# Mutating a minibinder against a PRD domain-containing protein

The target was a PRD domain-containing protein from Lactobacillales.

Target sequence: MQVTMTATTMVRDILSIISKFFGIVFDEESLNYQRIITHLQFFAQRYLKGEGSDEQDEFLYALVQGKYPKAFHCVERINEYLRQTQKQEMGIAEQIYLTIHIQRVVSEKKRIQS

Starting minibinder: SRHWSARQVRRMALLLMVVNDENEEVADIPADLLIQLEKGTLDQGSPDFKYMIAAYRAYMEAAGLGGELAEEEAEAEAAQ

All structures and binding outcomes here were predicted computationally, and none was measured experimentally.

## N20Q/D28N/E38D

In the starting binder, Asn20 and Asp28 had no stable target contacts, while Glu38 lay against the target's Tyr97. The candidate combining N20Q, D28N and E38D was predicted to be advantageous and became the parent sequence, the baseline for further mutations. Gln20 hydrogen-bonded to target Arg104, Asp38 added a hydrogen bond to Tyr97, and Asn28 stayed unengaged. The new polar contacts may have helped, but no single mutation could be credited.

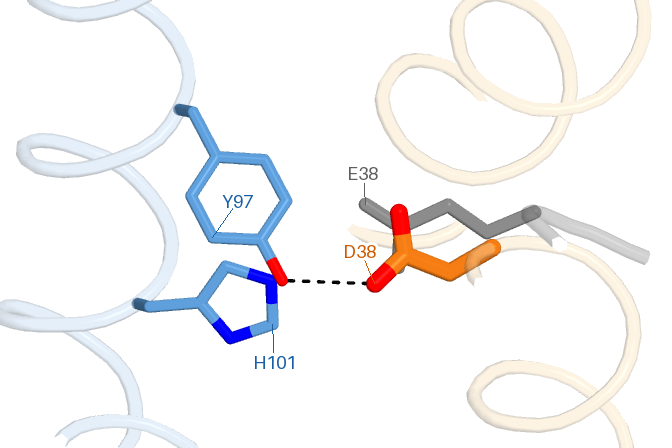
E38D beside target Tyr97 and His101, with the old side chain gray, the new one orange and target residues blue. These views use one predicted model apiece and draw its polar contacts as dashes; the text counts only contacts that most of the models share.

## P30A

Pro30, in the binder's second helix, made no lasting contact with the target. Its replacement by alanine was predicted to be highly advantageous and was carried forward. Ala30 made no such contact either, but the binder shifted: its Glu24 formed a salt bridge with target Arg104, which Gln20 released, and its Asp21 hydrogen-bonded to target Tyr68. Proline lacks a backbone amide hydrogen and constrains helices, so removing it probably let this helix settle more favorably.

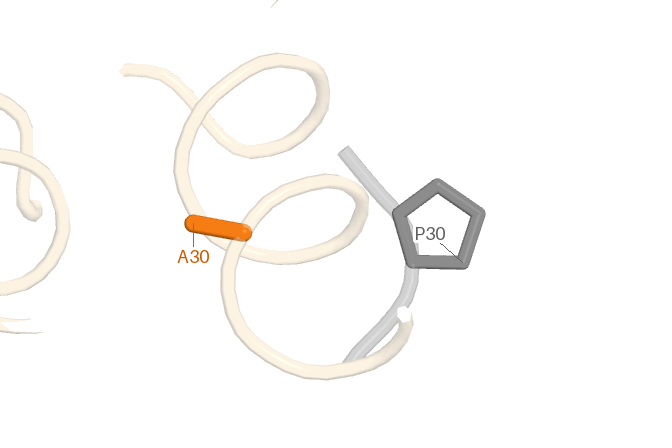
P30A, with the old binder overlaid on the new pose and no target residue near enough to draw.

## L14T

Leu14, in the binder's first helix, rested on target Tyr97 and Ile100. The model predicted L14T to be damaging. Threonine touched Leu60 and Tyr97 but not Ile100, and binder Met17 lost target His101. A short, polar side chain probably covered this hydrophobic patch poorly.

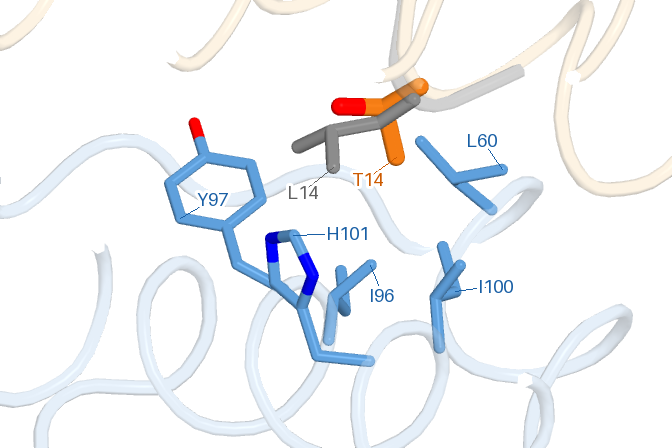
L14T among target Leu60, Ile96, Tyr97, Ile100 and His101.

## L15N/D32Y/D38Y

Binder Leu15 only grazed target Phe59, Leu60 and Leu63. Asp32 formed a salt bridge with target Arg35, and Asp38 formed one with Arg46 while touching Phe42. Together, these mutations were predicted to be severely damaging. The binder adopted a different pose, with Asn15 unengaged, Tyr32 against target Arg35, His101 and Arg104, and Tyr38 over by Glu55, Asp57, Leu60 and Tyr97. Trading charge pairs for bulky rings may have dislodged it, although the individual effects were not separable.

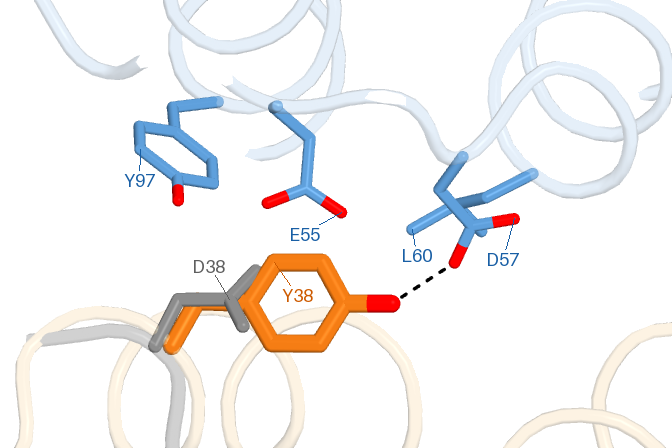
D38Y near target Glu55, Asp57, Leu60 and Tyr97, with the old binder overlaid on the new pose.

## I35V

The binder's Ile35, in the second helix, contacted the target's Arg35, Thr38 and His39. Shortening it to valine was predicted to be advantageous, giving a new parent sequence. Val35 touched only Arg35, but its neighbors gained: binder Ala31 met Arg35, Leu34 met target Tyr97, and Asp38 hydrogen-bonded to His39. Less bulk apparently let the helix seat better.

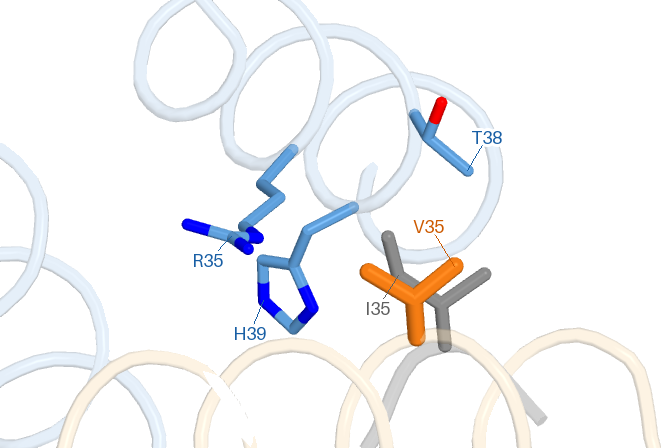
I35V beside target Arg35, Thr38 and His39.

## A31M

Binder Ala31 now sat against target Arg35. For A31M, the predicted effect was severely damaging. Methionine reached beyond Arg35 to target His101 and Arg104, while the binder's own Met17 lost His101. The long side chain probably intruded on space that Met17 used, so its extra contacts came at a cost.

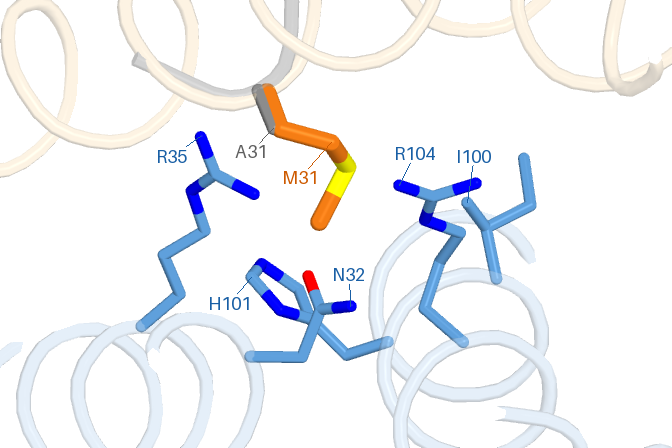
A31M among target Asn32, Arg35, Ile100, His101 and Arg104.

## V18Q

Val18, in the binder's first helix, nestled against target Leu63, Tyr68 and Ile100, and its backbone hydrogen-bonded to Lys67. Glutamine here was predicted to be damaging. It kept all the same partners, so the contacts alone did not explain the result. One possibility was the cost of stripping water from a polar amide in a largely nonpolar site.

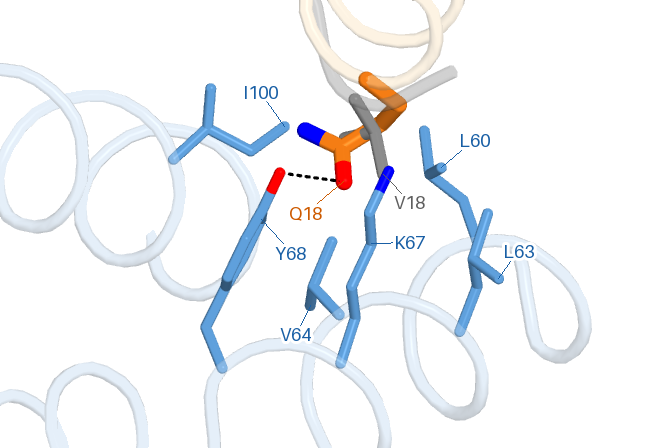
V18Q surrounded by target Leu60, Leu63, Val64, Lys67, Tyr68 and Ile100.

## L14I

This candidate exchanged binder Leu14, still resting on target Tyr97 and Ile100, for its isomer. The exchange was predicted to be damaging. Ile14 retained both partners and added Leu60 and Ile96, yet binder Met17 lost target His101 and Leu34 lost Tyr97. Isoleucine, like threonine, branches next to the backbone, which suggested that leucine's shape mattered as well as its hydrophobicity.

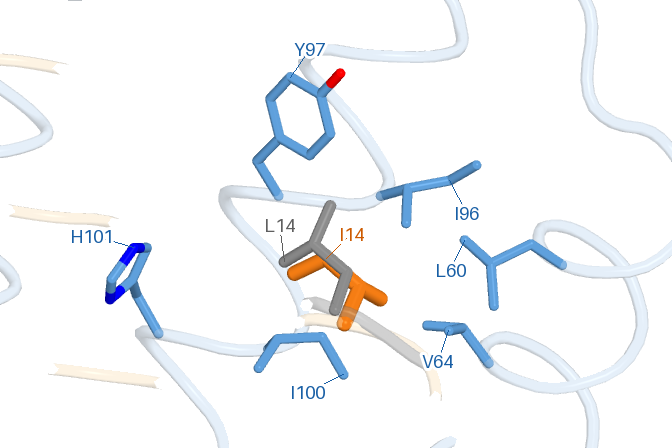
L14I among target Leu60, Val64, Ile96, Tyr97, Ile100 and His101.

## D38E

Binder Asp38 lay against target His39 and Phe42, with a hydrogen bond to His39 and a salt bridge to Arg46. Restoring glutamate was predicted to be tolerated, with no clear change, and the parent sequence kept aspartate. Glu38 reproduced all of these interactions, suggesting that the carboxylate mattered more than its reach.

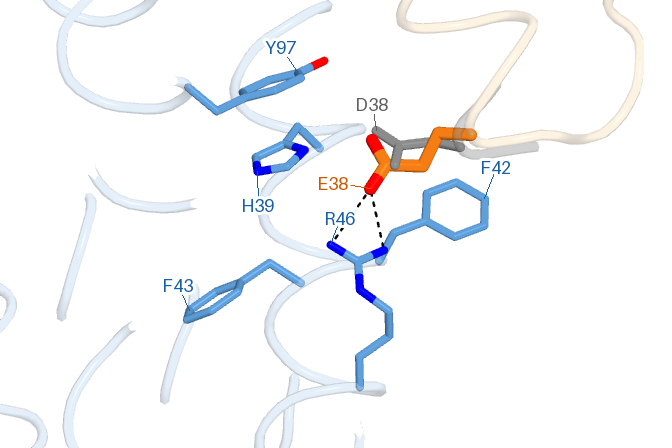
D38E near target His39, Phe42, Phe43, Arg46 and Tyr97.

## D32E

Asp32, in the binder's second helix, paired with target Arg35. D32E was predicted to be tolerated but brought no gain, so it was not retained. Glutamate preserved the salt bridge, although binder Asn28 lost its hydrogen bond to target Arg104. The flexible arginine could presumably meet an acid of either length.

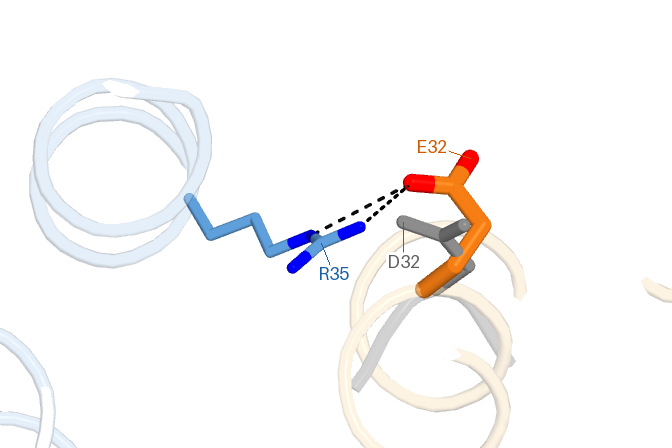
D32E opposite target Arg35.

## N28S

In the parent sequence, Asn28 hydrogen-bonded to target Arg35 and Arg104. Serine was predicted to be a tolerated, neutral substitute and was not adopted. It engaged Arg35 through both backbone and side chain but gave up Arg104. Either small polar residue seemed adequate.

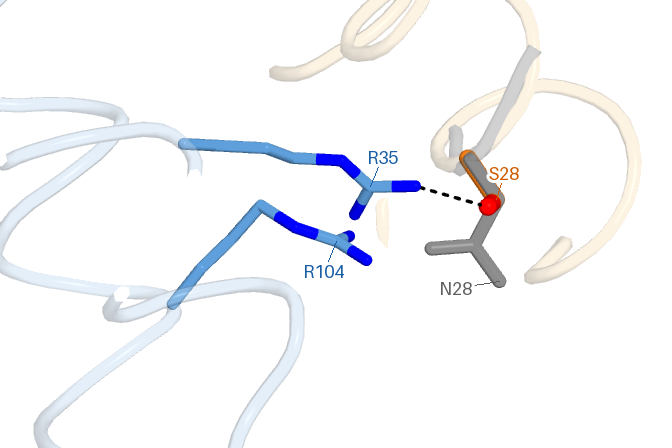
N28S near target Arg35 and Arg104.

## V35L

Binder Val35 leaned on target Arg35. Enlarging it to leucine was predicted to be damaging. Leu35 left Arg35 and contacted target Thr38 and His39 instead. With both isoleucine and leucine faring worse than valine, the space here probably suited the smaller side chain.

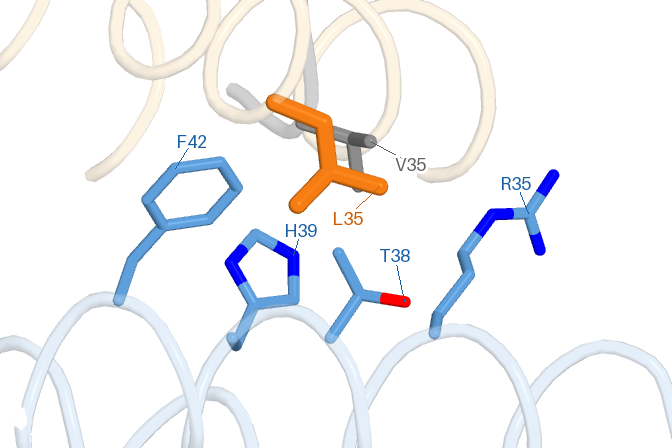
V35L beside target Arg35, Thr38, His39 and Phe42.

## A27D

Ala27, in the binder's second helix, merely brushed target Arg104. The prediction for A27D was that it would be tolerated without benefit, and alanine stayed. Asp27 formed a salt bridge with Arg104, but binder Glu24 lost its own. One acid apparently just replaced another on the same partner.

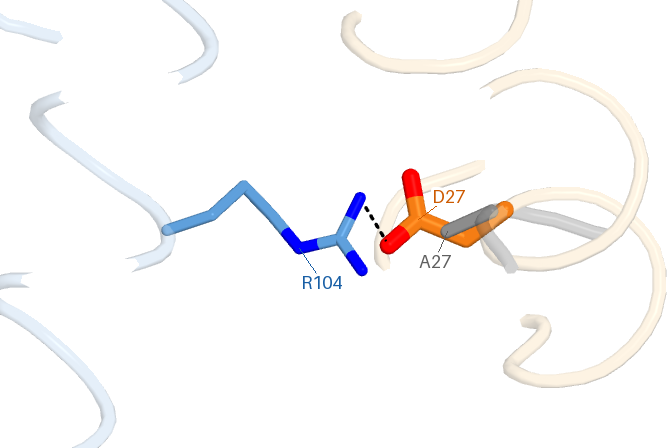
A27D beside target Arg104.

## R7H/D32E/D38M

Binder Arg7 touched target Glu55, Asp32 paired with Arg35, and Asp38 engaged His39, Phe42 and Arg46. This combination was predicted to be damaging. His7 and Glu32 kept their partners, while Met38 still touched His39 and Phe42 but lost the hydrogen bond and salt bridge. Binder Glu24 also parted from target Arg104. Since D32E alone had been neutral, the lost acid at position 38 was a plausible cause, though R7H could have contributed.

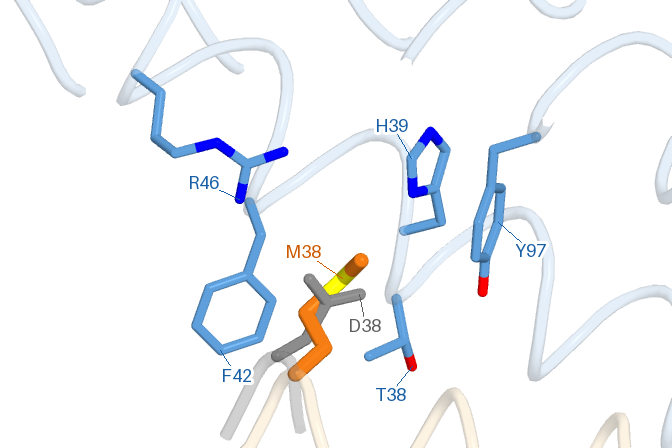
D38M among target Thr38, His39, Phe42, Arg46 and Tyr97.

## R10K/L34R/K39E

Binder Arg10 formed a salt bridge with target Glu55, Leu34 rested on Tyr97, and Lys39 lay against Phe42. Mutating all three was predicted to be severely damaging. Lys10 had no stable partner, Glu39 stayed on Phe42, and Arg34 kept Tyr97 but brought a positive charge close to target Arg46. Binder Met17 and Glu24 also lost contacts. Repulsion and broken salt bridges were likely contributors, but no mutation was tested alone.

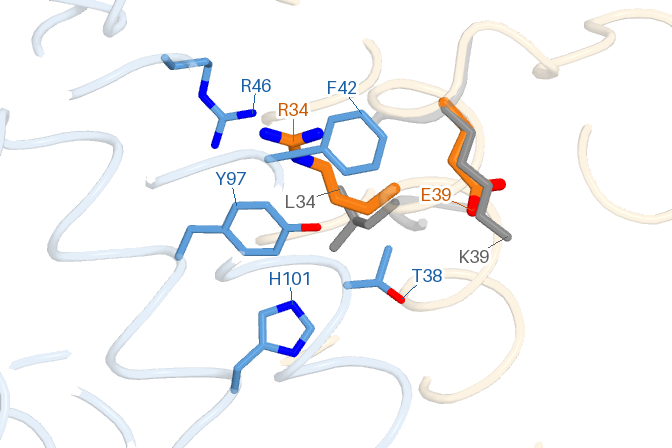
L34R and K39E near target Thr38, Phe42, Arg46, Tyr97 and His101.

## L14F/V18I/D38Y

Binder Leu14 and Val18 covered the hydrophobic surface around target Ile100, while Asp38 held His39 and Arg46. Severely damaging was the predicted verdict on this candidate. The pose shifted, Phe14 and Ile18 made no stable contacts, and Tyr38 only skimmed target Asp57. Enlarging several interface residues at once probably prevented a close fit, though the blame could not be apportioned.

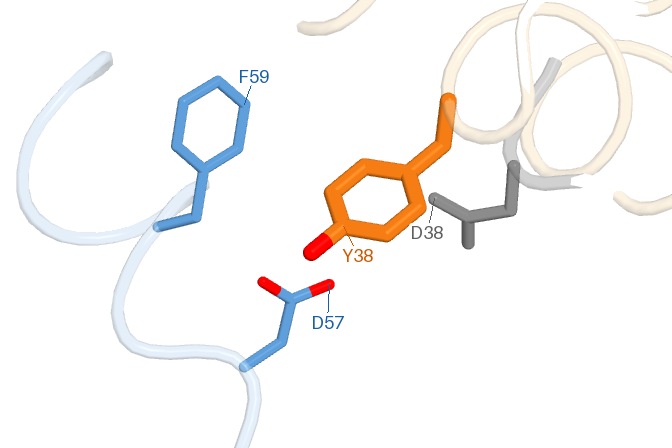
D38Y near target Asp57 and Phe59, with the old binder overlaid on the new pose.

## R11Y

Arg11, in the binder's first helix, lay against Asp57 in a target loop and formed a salt bridge with it. Tyrosine in its place was predicted to be severely damaging. The ring touched Asp57 and Leu60, but the salt bridge vanished and binder Met17 lost target His101. Added packing apparently could not replace the charge pair.

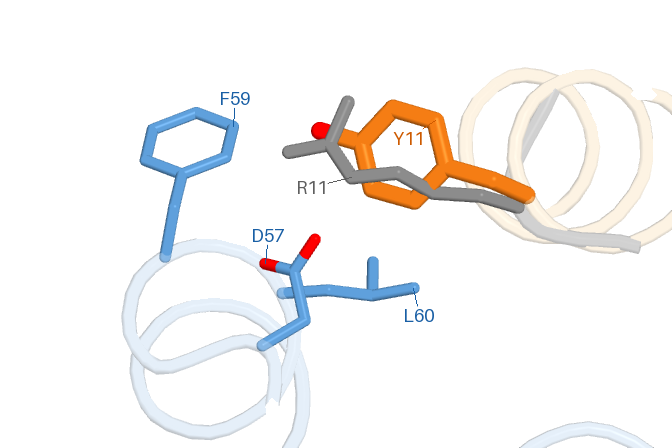
R11Y beside target Asp57, Phe59 and Leu60.

## E24M

Glu24, early in the binder's second helix, paired with target Arg104. E24M was predicted to be tolerated, with little net effect, and was not kept. Methionine found no stable partner, and binder Asn28 lost its hydrogen bond to target Arg35. This salt bridge therefore seemed dispensable, perhaps because water competed with it.

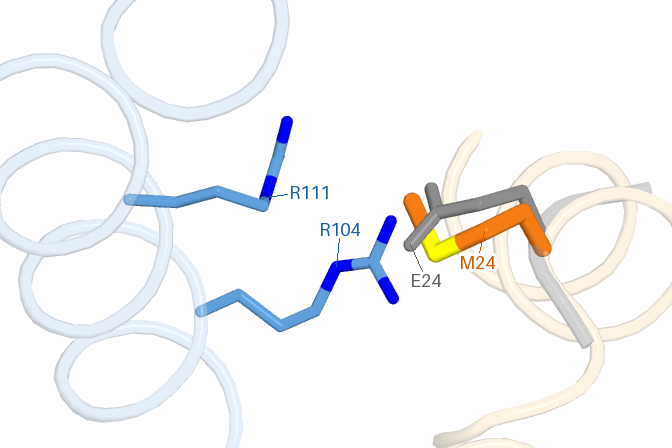
E24M near target Arg104 and Arg111.

## The final design

The best design carried N20Q/D28N/P30A/I35V/E38D. It was predicted to be highly advantageous relative to the start, and its interface was modelled with confidence.

Final minibinder: SRHWSARQVRRMALLLMVVQDENEEVANIAADLLVQLDKGTLDQGSPDFKYMIAAYRAYMEAAGLGGELAEEEAEAEAAQ

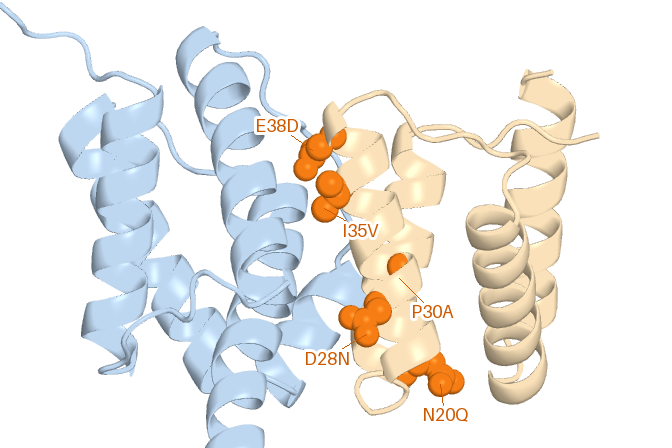
The final complex, with the target pale blue, the binder pale orange and side chains that differ from the start as orange spheres.

## What the target wanted from a binder

The predictions favored a well-fitted hydrophobic center on the binder's first helix: leucine at position 14 against target Tyr97 and Ile100, and valine at 18 against Leu63, Tyr68 and Ile100. Binder Met17 was never mutated, but its contact with target His101 disappeared in many damaging candidates.

Around that center, the predictions favored complementary charges. Binder Arg11, facing target Asp57, had the clearest support. Either acid served at position 32, opposite target Arg35, and at 38, opposite His39 and Arg46. Binder Arg10 and Asp21 also paired with target Glu55 and Lys67, though their individual value was untested. Positions 24, 27 and 28, near target Arg104, were more forgiving.

On the second helix, the predictions favored alanine over proline at 30, and small side chains facing target Arg35: alanine at 31 and valine at 35. They disfavored extra bulk at those two sites, threonine or isoleucine at 14, glutamine at 18 and tyrosine at 11. Less certainly, because the mutations came in groups, they argued against removing the acid at 38 or placing a positive charge near target Arg46.